# Fitting a minibinder to an AraC/XylS-type domain

The surface this binder covers is a mostly helical patch of phenylalanines and leucines, bordered by charged side chains. It belongs to an HTH araC/xylS-type domain-containing protein from Actinomycetes.

Target sequence: MVEAMHDNLGDSFTADDMARTAVFSKYHFIRLFRQTTGVTPGRFLAALRIQEAQRLLLATDLSVAEISQRVGYASVGTFSSRFKLRVGLSPSAYREQACSSGTA

Starting binder, 72 residues in four helices: SDEEVVRRLNRAVIRIMGVSPERARELVLEIAEILASGASERTKARRFSRLQRKYGLTDRELDRIGRSLPPA

Structure prediction before any mutation:
Amino acid sequence: MVEAMHDNLGDSFTADDMARTAVFSKYHFIRLFRQTTGVTPGRFLAALRIQEAQRLLLATDLSVAEISQRVGYASVGTFSSRFKLRVGLSPSAYREQACSSGTA
Amino acid sequence: SDEEVVRRLNRAVIRIMGVSPERARELVLEIAEILASGASERTKARRFSRLQRKYGLTDRELDRIGRSLPPA
């Protein structure tokens, strides 16, 4: 695959081929992402933001509001709702659970 | 799953670009924001070019990252 990419252009690599390759790489990435993952870009972004929020909740003392802003939500309410939907707990409860894990 | 795609993309960025996990997470988040925008494909391509300059991401590296995702 990688070898074929380089050799597909043969010995006659031109400025047009370089420009075409650059554009193809971006479109190729976008296309493969949609077709391969089965995940819309919006869902992918949401998953990324929630994963980072989980990390910050456990690793830092940042407030829920600060974390929501840092991961890219304009509204703490939207962030909290999306977090609870994906994780099953509110951001505050998630942080509290980690402090007291082991209790039923 | 959404989480699996996130994990695989982060790992690919780290492996292919040789950046720290933190820098990889930042880059992947910016990629996702471009993809999720309502912008035209042309505008997305321009944003990718700007992002590539910011992180030192080559077109070849971007192609390699895309190819590391499983095919349809």
């Amino acid at each position: 695959m990688v070898e074929a990419m380089h050799d597909n252009l043969g010995d006659s690599f031109t400025a047009d081929d370089m420009a075409r390759t650059a554009v193809f790489s971006k479109y190729h990435f976008i296309r493969l992402f949609r077709q391969t993952t089965g995940v819309t870009p919006g869902r992918f972004l949401a998953a990324l933001r929630i994963q980072e929020a989980q990390r910050l909740l456990l690793a830092t003392d940042l407030s829920v509001a600060e974390i929501s802003q840092r991961v890219g939500y304009a509204s703490v309410g939207t962030f909290s709702s999306r977090f609870k939907l994906r994780v099953g707990l509110s951001p505050s409860a998630y942080r509290e659970q980690a402090c007291s894990s082991g209790t039923a | 799953s959404d989480e699996e795609v996130v994990r695989r993309l982060n790992r690919a960025v780290i492996r292919i670009m040789g950046v720290s996990p933190e820098r990889a997470r930042e880059l992947v988040l910016e990629i996702a924001e471009i993809l999720a925008s309502g912008a035209s494909e042309r505008t997305k391509a321009r944003r990718f070019s700007r992002l590539q300059r910011k992180y030192g991401l080559t077109d070849r590296e971007l192609d390699r990252i895309g190819r590391s995702l499983p095919p349809a």

Every structure here comes from a model, and every effect on binding is computed from those structures, not measured. Each variant makes one or more swaps in the best binder so far, called the template.

## Helices 1 and 2 at the hydrophobic patch

What does D2N do, given that the binder's Asp2 forms salt bridges with target Arg43 and Arg86? The swap is predicted to be harmless but no help, so the template stays. Asn2 loses both bridges and lies against target Val39, Arg43 and Ala47, which suggests that the negative charge is dispensable.

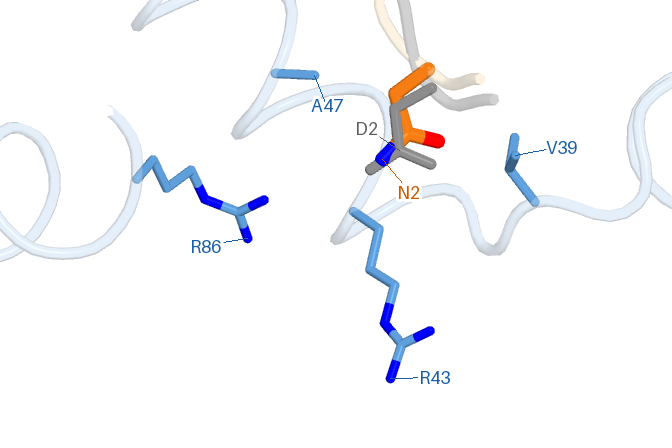
D2N beside target Val39, Arg43, Ala47 and Arg86, with the old side chain gray, the new one orange and target residues blue. Here and below, any dashes link polar atoms that lie close in one sampled model; the text counts only contacts that most of the models share.

What follows from A32G, which removes a methyl group resting on target Phe44 and Leu45? Predicted affinity increases, and this variant becomes the template. Gly32 only grazes those residues and target Leu48, while binder Ala72 gains a backbone hydrogen bond with target Thr37. Glycine usually costs helix stability, but here the extra room may let the binder settle better.

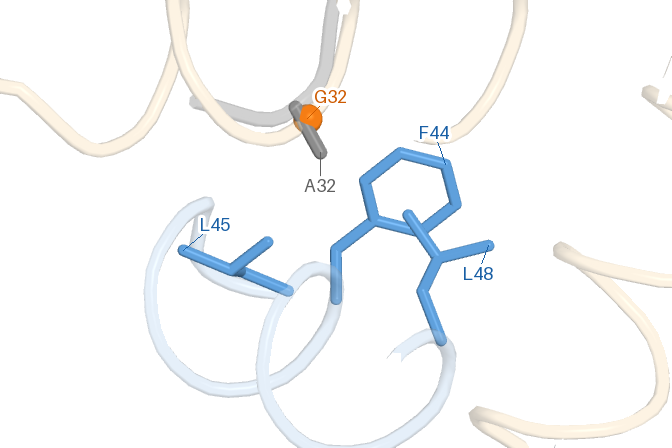
A32G facing target Phe44, Leu45 and Leu48.

How do D2E, V6I, L9F and D63E fare together? Binder Asp2 meets target Arg43 and Arg86; Val6 touches target Phe44, Leu48 and Gln51; Leu9 touches target Phe44; and Asp63 hydrogen-bonds to target His28. Computed binding goes up, and all four swaps are kept. Glu2 bridges both arginines, Ile6 adds target Ala47, and Phe9 adds target Phe29 and Phe33, while Glu63 loses the hydrogen bond. Fuller hydrophobic packing is a plausible cause, though no swap is tested alone.

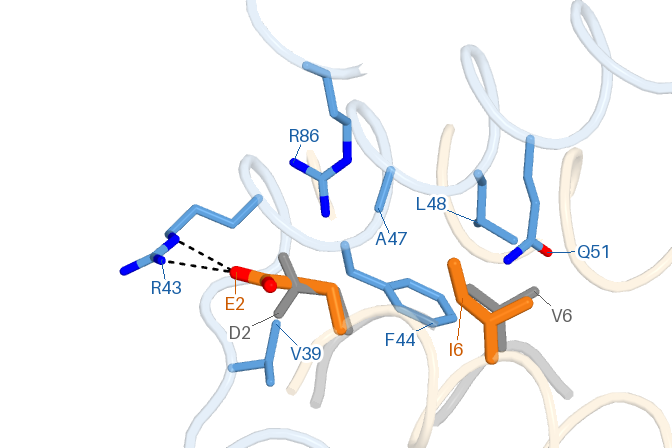
D2E and V6I among target Val39, Arg43, Phe44, Ala47, Leu48, Gln51 and Arg86.

In this new setting, what does G32A do where binder Gly32 skims target Phe44, Leu45 and Leu48? The variant ranks lower, so glycine stays. Ala32 presses on Phe44 and Leu45 again, and binder Ala72 loses its backbone hydrogen bond, by now made with target Thr36. Even a methyl group seems to shift how the binder sits.

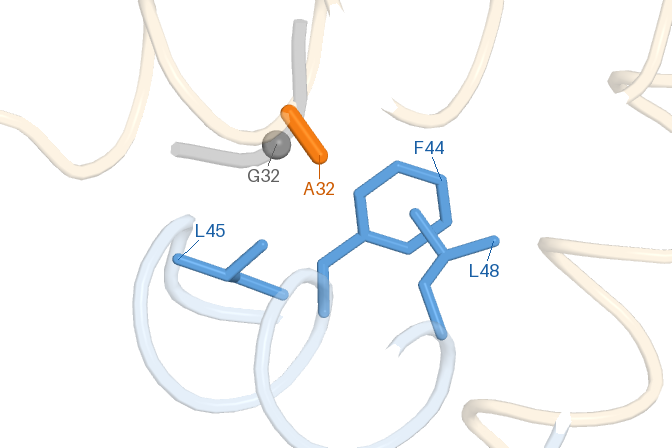
G32A facing target Phe44, Leu45 and Leu48.

What about F9V, G32L and L62W? Binder Phe9 contacts target Phe29, Phe33 and Phe44, Gly32 lies close to that same Phe44, and Leu62 rests on target Phe29. Predicted affinity decreases sharply, and the template is unchanged. No reliable binding arrangement emerges, so contacts cannot explain the loss. Leucine may crowd a site where alanine is already disfavored, but the other swaps could contribute.

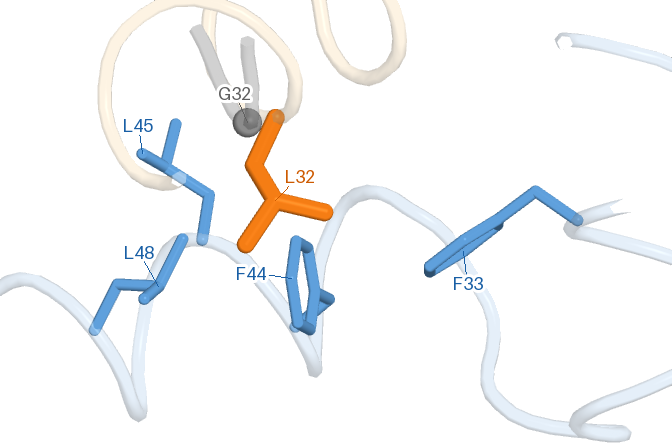
G32L laid onto the template's pose, near target Phe33, Phe44, Leu45 and Leu48.

How does the interface respond to F9R, I31M, E41N and E63N? Binder Phe9 sits among the target's phenylalanines, Ile31 touches target Phe29, Glu41 touches target Tyr27, and Glu63 brushes target Hi​s28. The predicted effect is strongly negative, and the swaps are dropped. The binder's placement is uncertain, but burying arginine's charge in a hydrophobic patch is one likely cost.

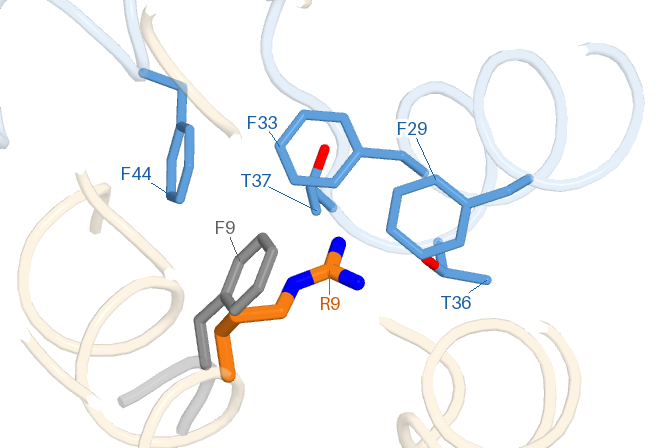
F9R among target Phe29, Phe33, Thr36, Thr37 and Phe44.

What comes of I6H, R67L and A72I? Binder Ile6 covers target Phe44, Ala47, Leu48 and Gln51, Arg67 grazes target Leu32, and Ala72 meets target Thr36 and Thr37. Computed binding goes down steeply, so the template stands. There are no dependable new contacts to read, though polar histidine may suit the patch less well than isoleucine.

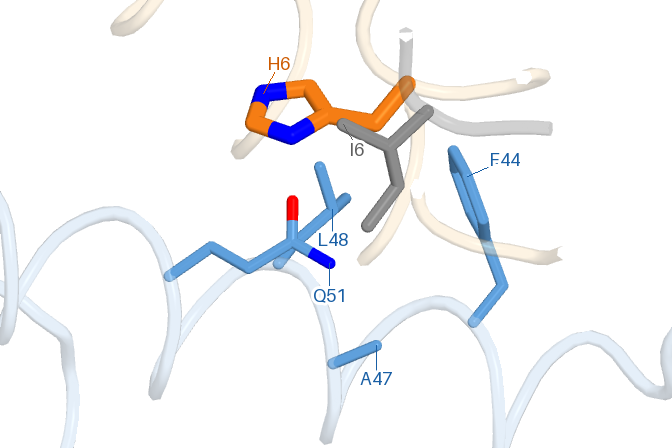
I6H against target Phe44, Ala47, Leu48 and Gln51.

## The charged borders and helices 3 and 4

Where do E2W, F48Y, Q52Y and L62V lead? Binder Glu2 pairs with target Arg43 and Arg86, Phe48 lies on target Lys26, Phe29 and Ile30, Gln52 hydrogen-bonds to that lysine, and Leu62 touches target Phe29. The variant ranks far lower and is set aside. Its pose is unresolved; one possibility is that Tyr48 buries a hydroxyl without a partner.

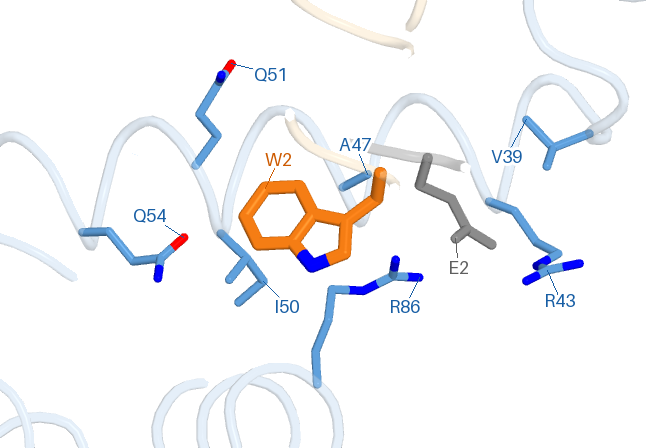
E2W with nearby target residues, including Val39, Arg43, Ala47 and Arg86.

Does E63P matter, when binder Glu63 hardly reaches target His28? It is predicted to be very harmful and is not kept. The model cannot place the binder with confidence. Proline lacks the backbone NH that helices use for hydrogen bonding, so it probably distorts helix 4.

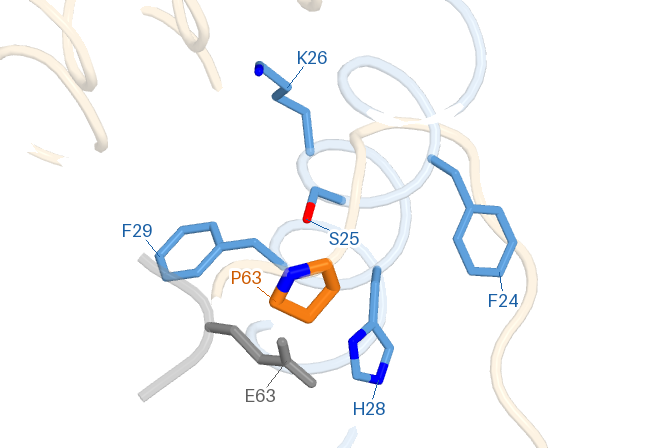
E63P overlaid on the template's pose, beside target Phe24, Ser25, Lys26, His28 and Phe29.

What is the effect of E2R, E26D, G32A and R67A? Binder Glu2 bridges target Arg43 and Arg86, Glu26 has no lasting contact, Gly32 skims the patch around target Phe44, and Arg67 brushes target Leu32. Predicted affinity decreases, leaving the template in place. Arg2 brings positive charge near both target arginines, Ala32 presses on target Phe44 and Leu45, and Asp26 and Ala67 make no steady contact. Repulsion may contribute, but G32A alone already ranks lower.

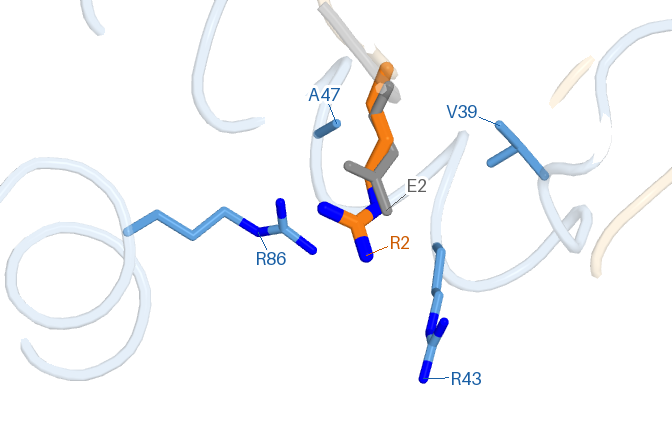
E2R beside target Val39, Arg43, Ala47 and Arg86.

How do R25D, F48Q, R67M and L69H compare with the template? Binder Arg25 lies against the like-charged target Arg55, Phe48 covers target Lys26, Phe29 and Ile30, Arg67 grazes target Leu32, and Leu69 touches target Phe33 and Thr37. Computed binding goes down greatly, and none is retained. No trustworthy complex is modelled. Making positions 48 and 69 polar may outweigh any relief of repulsion.

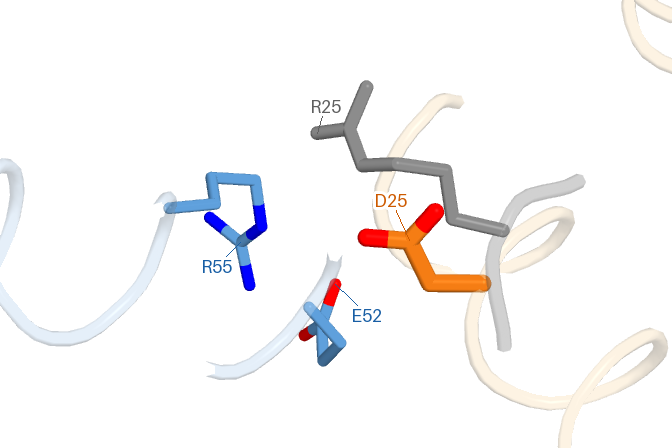
R25D placed on the template's pose, near target Glu52 and Arg55.

What happens with F48Y, Q52W, D59L and I65V? Binder Phe48, Gln52 and Asp59 engage target Lys26 through packing, a hydrogen bond and a salt bridge respectively, while Ile65 just reaches target Phe29. The predicted effect is large and negative, so the template holds. With the pose in doubt, the cause is open, though leucine cannot replace the salt bridge and tryptophan may crowd the lysine.

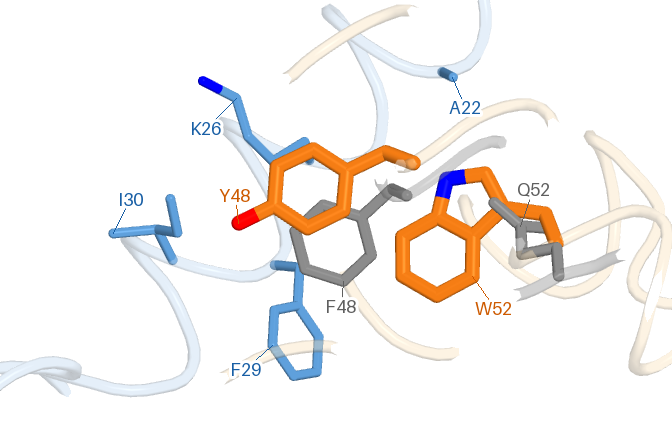
F48Y and Q52W around target Ala22, Lys26, Phe29 and Ile30.

What do S49F, R67F and P70S change? The old binder residues make only glancing contact: Ser49 with target Lys26, Arg67 with target Leu32, and Pro70 with target Thr36 and Thr37. Predicted affinity is about the same, and the template stays. Phe49 remains marginal, Phe67 settles on Leu32 and Ser70 on Thr36, but binder Ala72 loses its backbone hydrogen bond. The gains and loss may cancel.

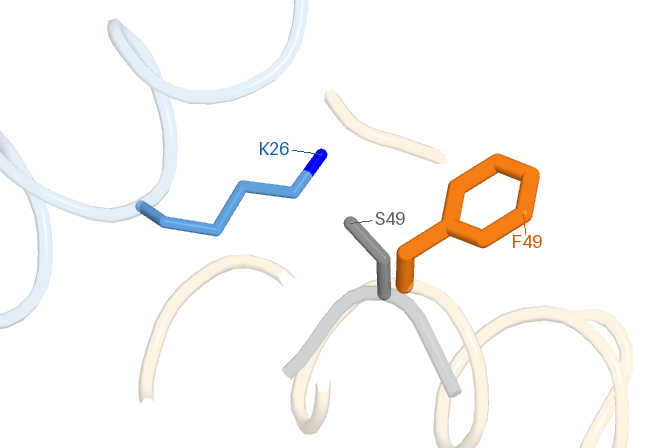
S49F beside target Lys26.

## The flanks of the patch, from target Leu48 to Phe24

What does L29F do where binder Leu29 touches target Leu48? The swap is predicted to be helpful and enters the template. The binder's new Phe29 keeps that contact and extends to target Arg49, Glu52 and Val71. The broader ring probably covers enough surface to outweigh contacts lost at binder Ile6, Val28 and Glu33.

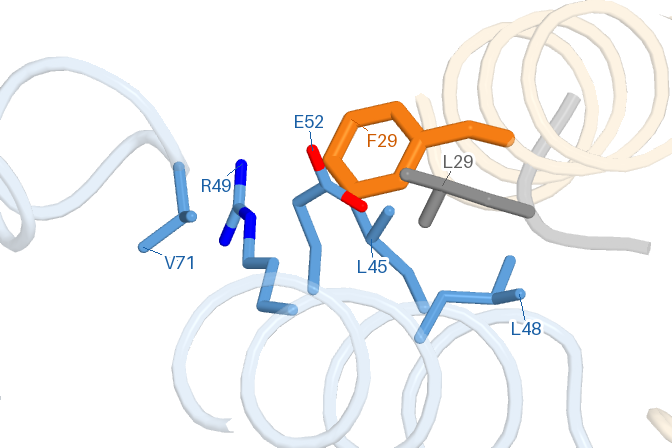
L29F among target Leu45, Leu48, Arg49, Glu52 and Val71.

How do R64L, G66A and P70R fare? Binder Arg64 has no steady partner, Gly66 skims target Phe29 and Leu32, and Pro70 brushes target Thr36 and Thr37. The variant ranks higher and becomes the template. Ala66 nestles against target Phe24 and Phe29, Arg70 rests on target Thr36, and Leu64 still lacks a partner. Binder Leu62 gains target Phe24 and Leu69 gains target Phe29, although binder Phe9, Ile31 and Asp59 lose some packing. Alanine may fill a gap and steady helix 4, but its share cannot be separated from the others.

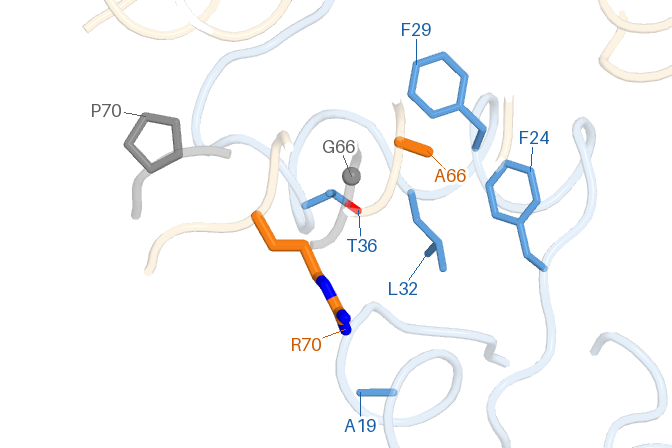
G66A and P70R near target Ala19, Phe24, Phe29, Leu32 and Thr36.

What results from E2G, F29D, D59Y and L69F? Binder Glu2 touches target Val39, Arg43 and Ala47; binder Phe29 covers target Leu48, Arg49, Glu52 and Val71; Asp59 pairs with target Lys26; and Leu69 meets target Phe29 and Thr37. Predicted affinity decreases markedly, and the swaps are discarded. The new contacts are uncertain, but Asp29 would trade a well-placed ring for a negative charge near target Glu52, and Tyr59 would give up a salt bridge.

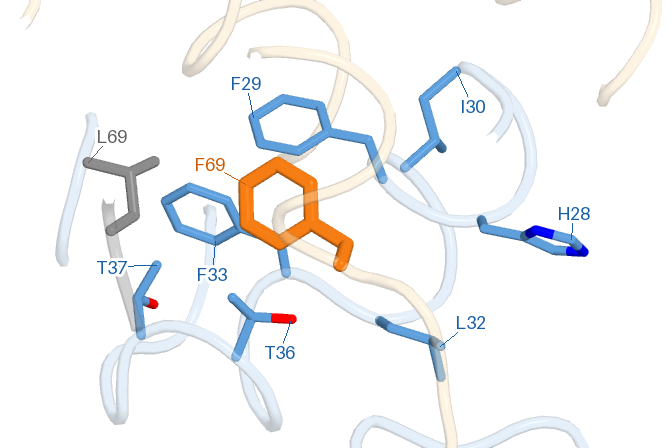
L69F superimposed on the template's pose, with target residues including Phe29, Leu32, Phe33 and Thr37.

What does A45Q do where binder Ala45 rests on target Tyr27? Computed binding is roughly unchanged, and alanine stays. Gln45 only brushes target Lys26 and Tyr27. Binder Glu41 loses a salt bridge to target Arg31, and Ala66 loses touch with target Phe24, so the contacts do not explain the even result.

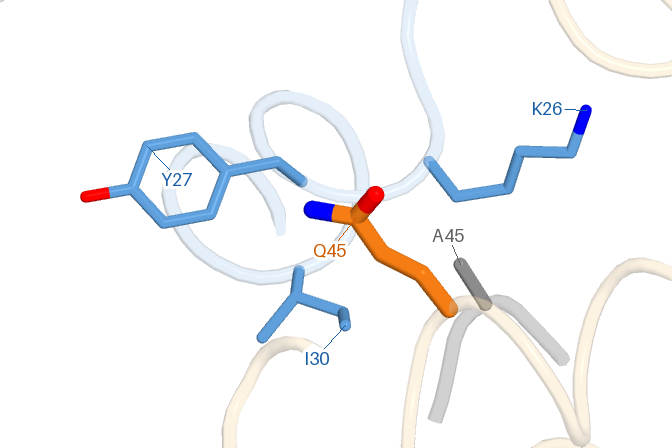
A45Q near target Lys26, Tyr27 and Ile30.

## The whole interface

The best design carries D2E, V6I, L9F, L29F, A32G, D63E, R64L, G66A and P70R. It ranks far higher than the start in predicted binding, and its interface is modelled with confidence.

Final sequence: SEEEVIRRFNRAVIRIMGVSPERARELVFEIGEILASGASERTKARRFSRLQRKYGLTDRELELIARSLRPA

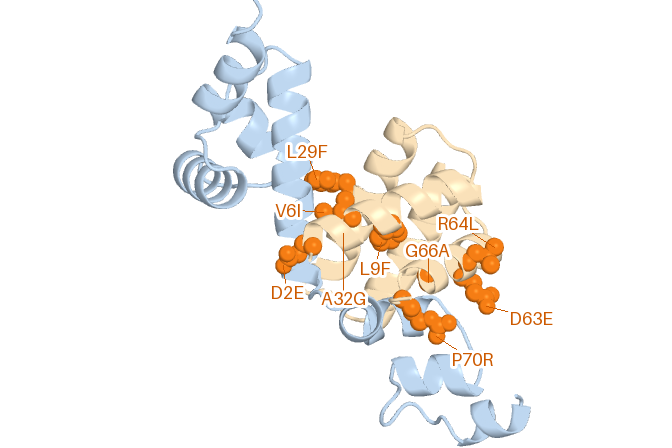
The final complex, with the target pale blue, the binder pale orange and side chains that differ from the start as orange spheres.

The predictions favor hydrophobic cover for the target's Phe29, Phe33, Phe44 and Leu48, supplied by binder Val5, Ile6, Phe9, Phe29, Leu35, Phe48 and Leu69. The clearest preferences, each isolated by a single swap, are glycine at binder position 32 and phenylalanine at 29. Binder Ile6, Phe9 and a small Ala66 are supported only as members of groups.

At the borders, the favored design gives target Lys26 polar partners in binder Ser49, Gln52 and Asp59, and pairs binder Glu3 and Glu41 with target Arg86 and Arg31 respectively. A negative charge at binder position 2 appears optional.

The predictions argue against enlarging binder position 32 or putting proline at 63. Less directly, because those swaps come in combinations, they also disfavor polar or charged side chains at binder positions 6, 9, 29, 48 and 69, and bulky replacements at 52 and 59.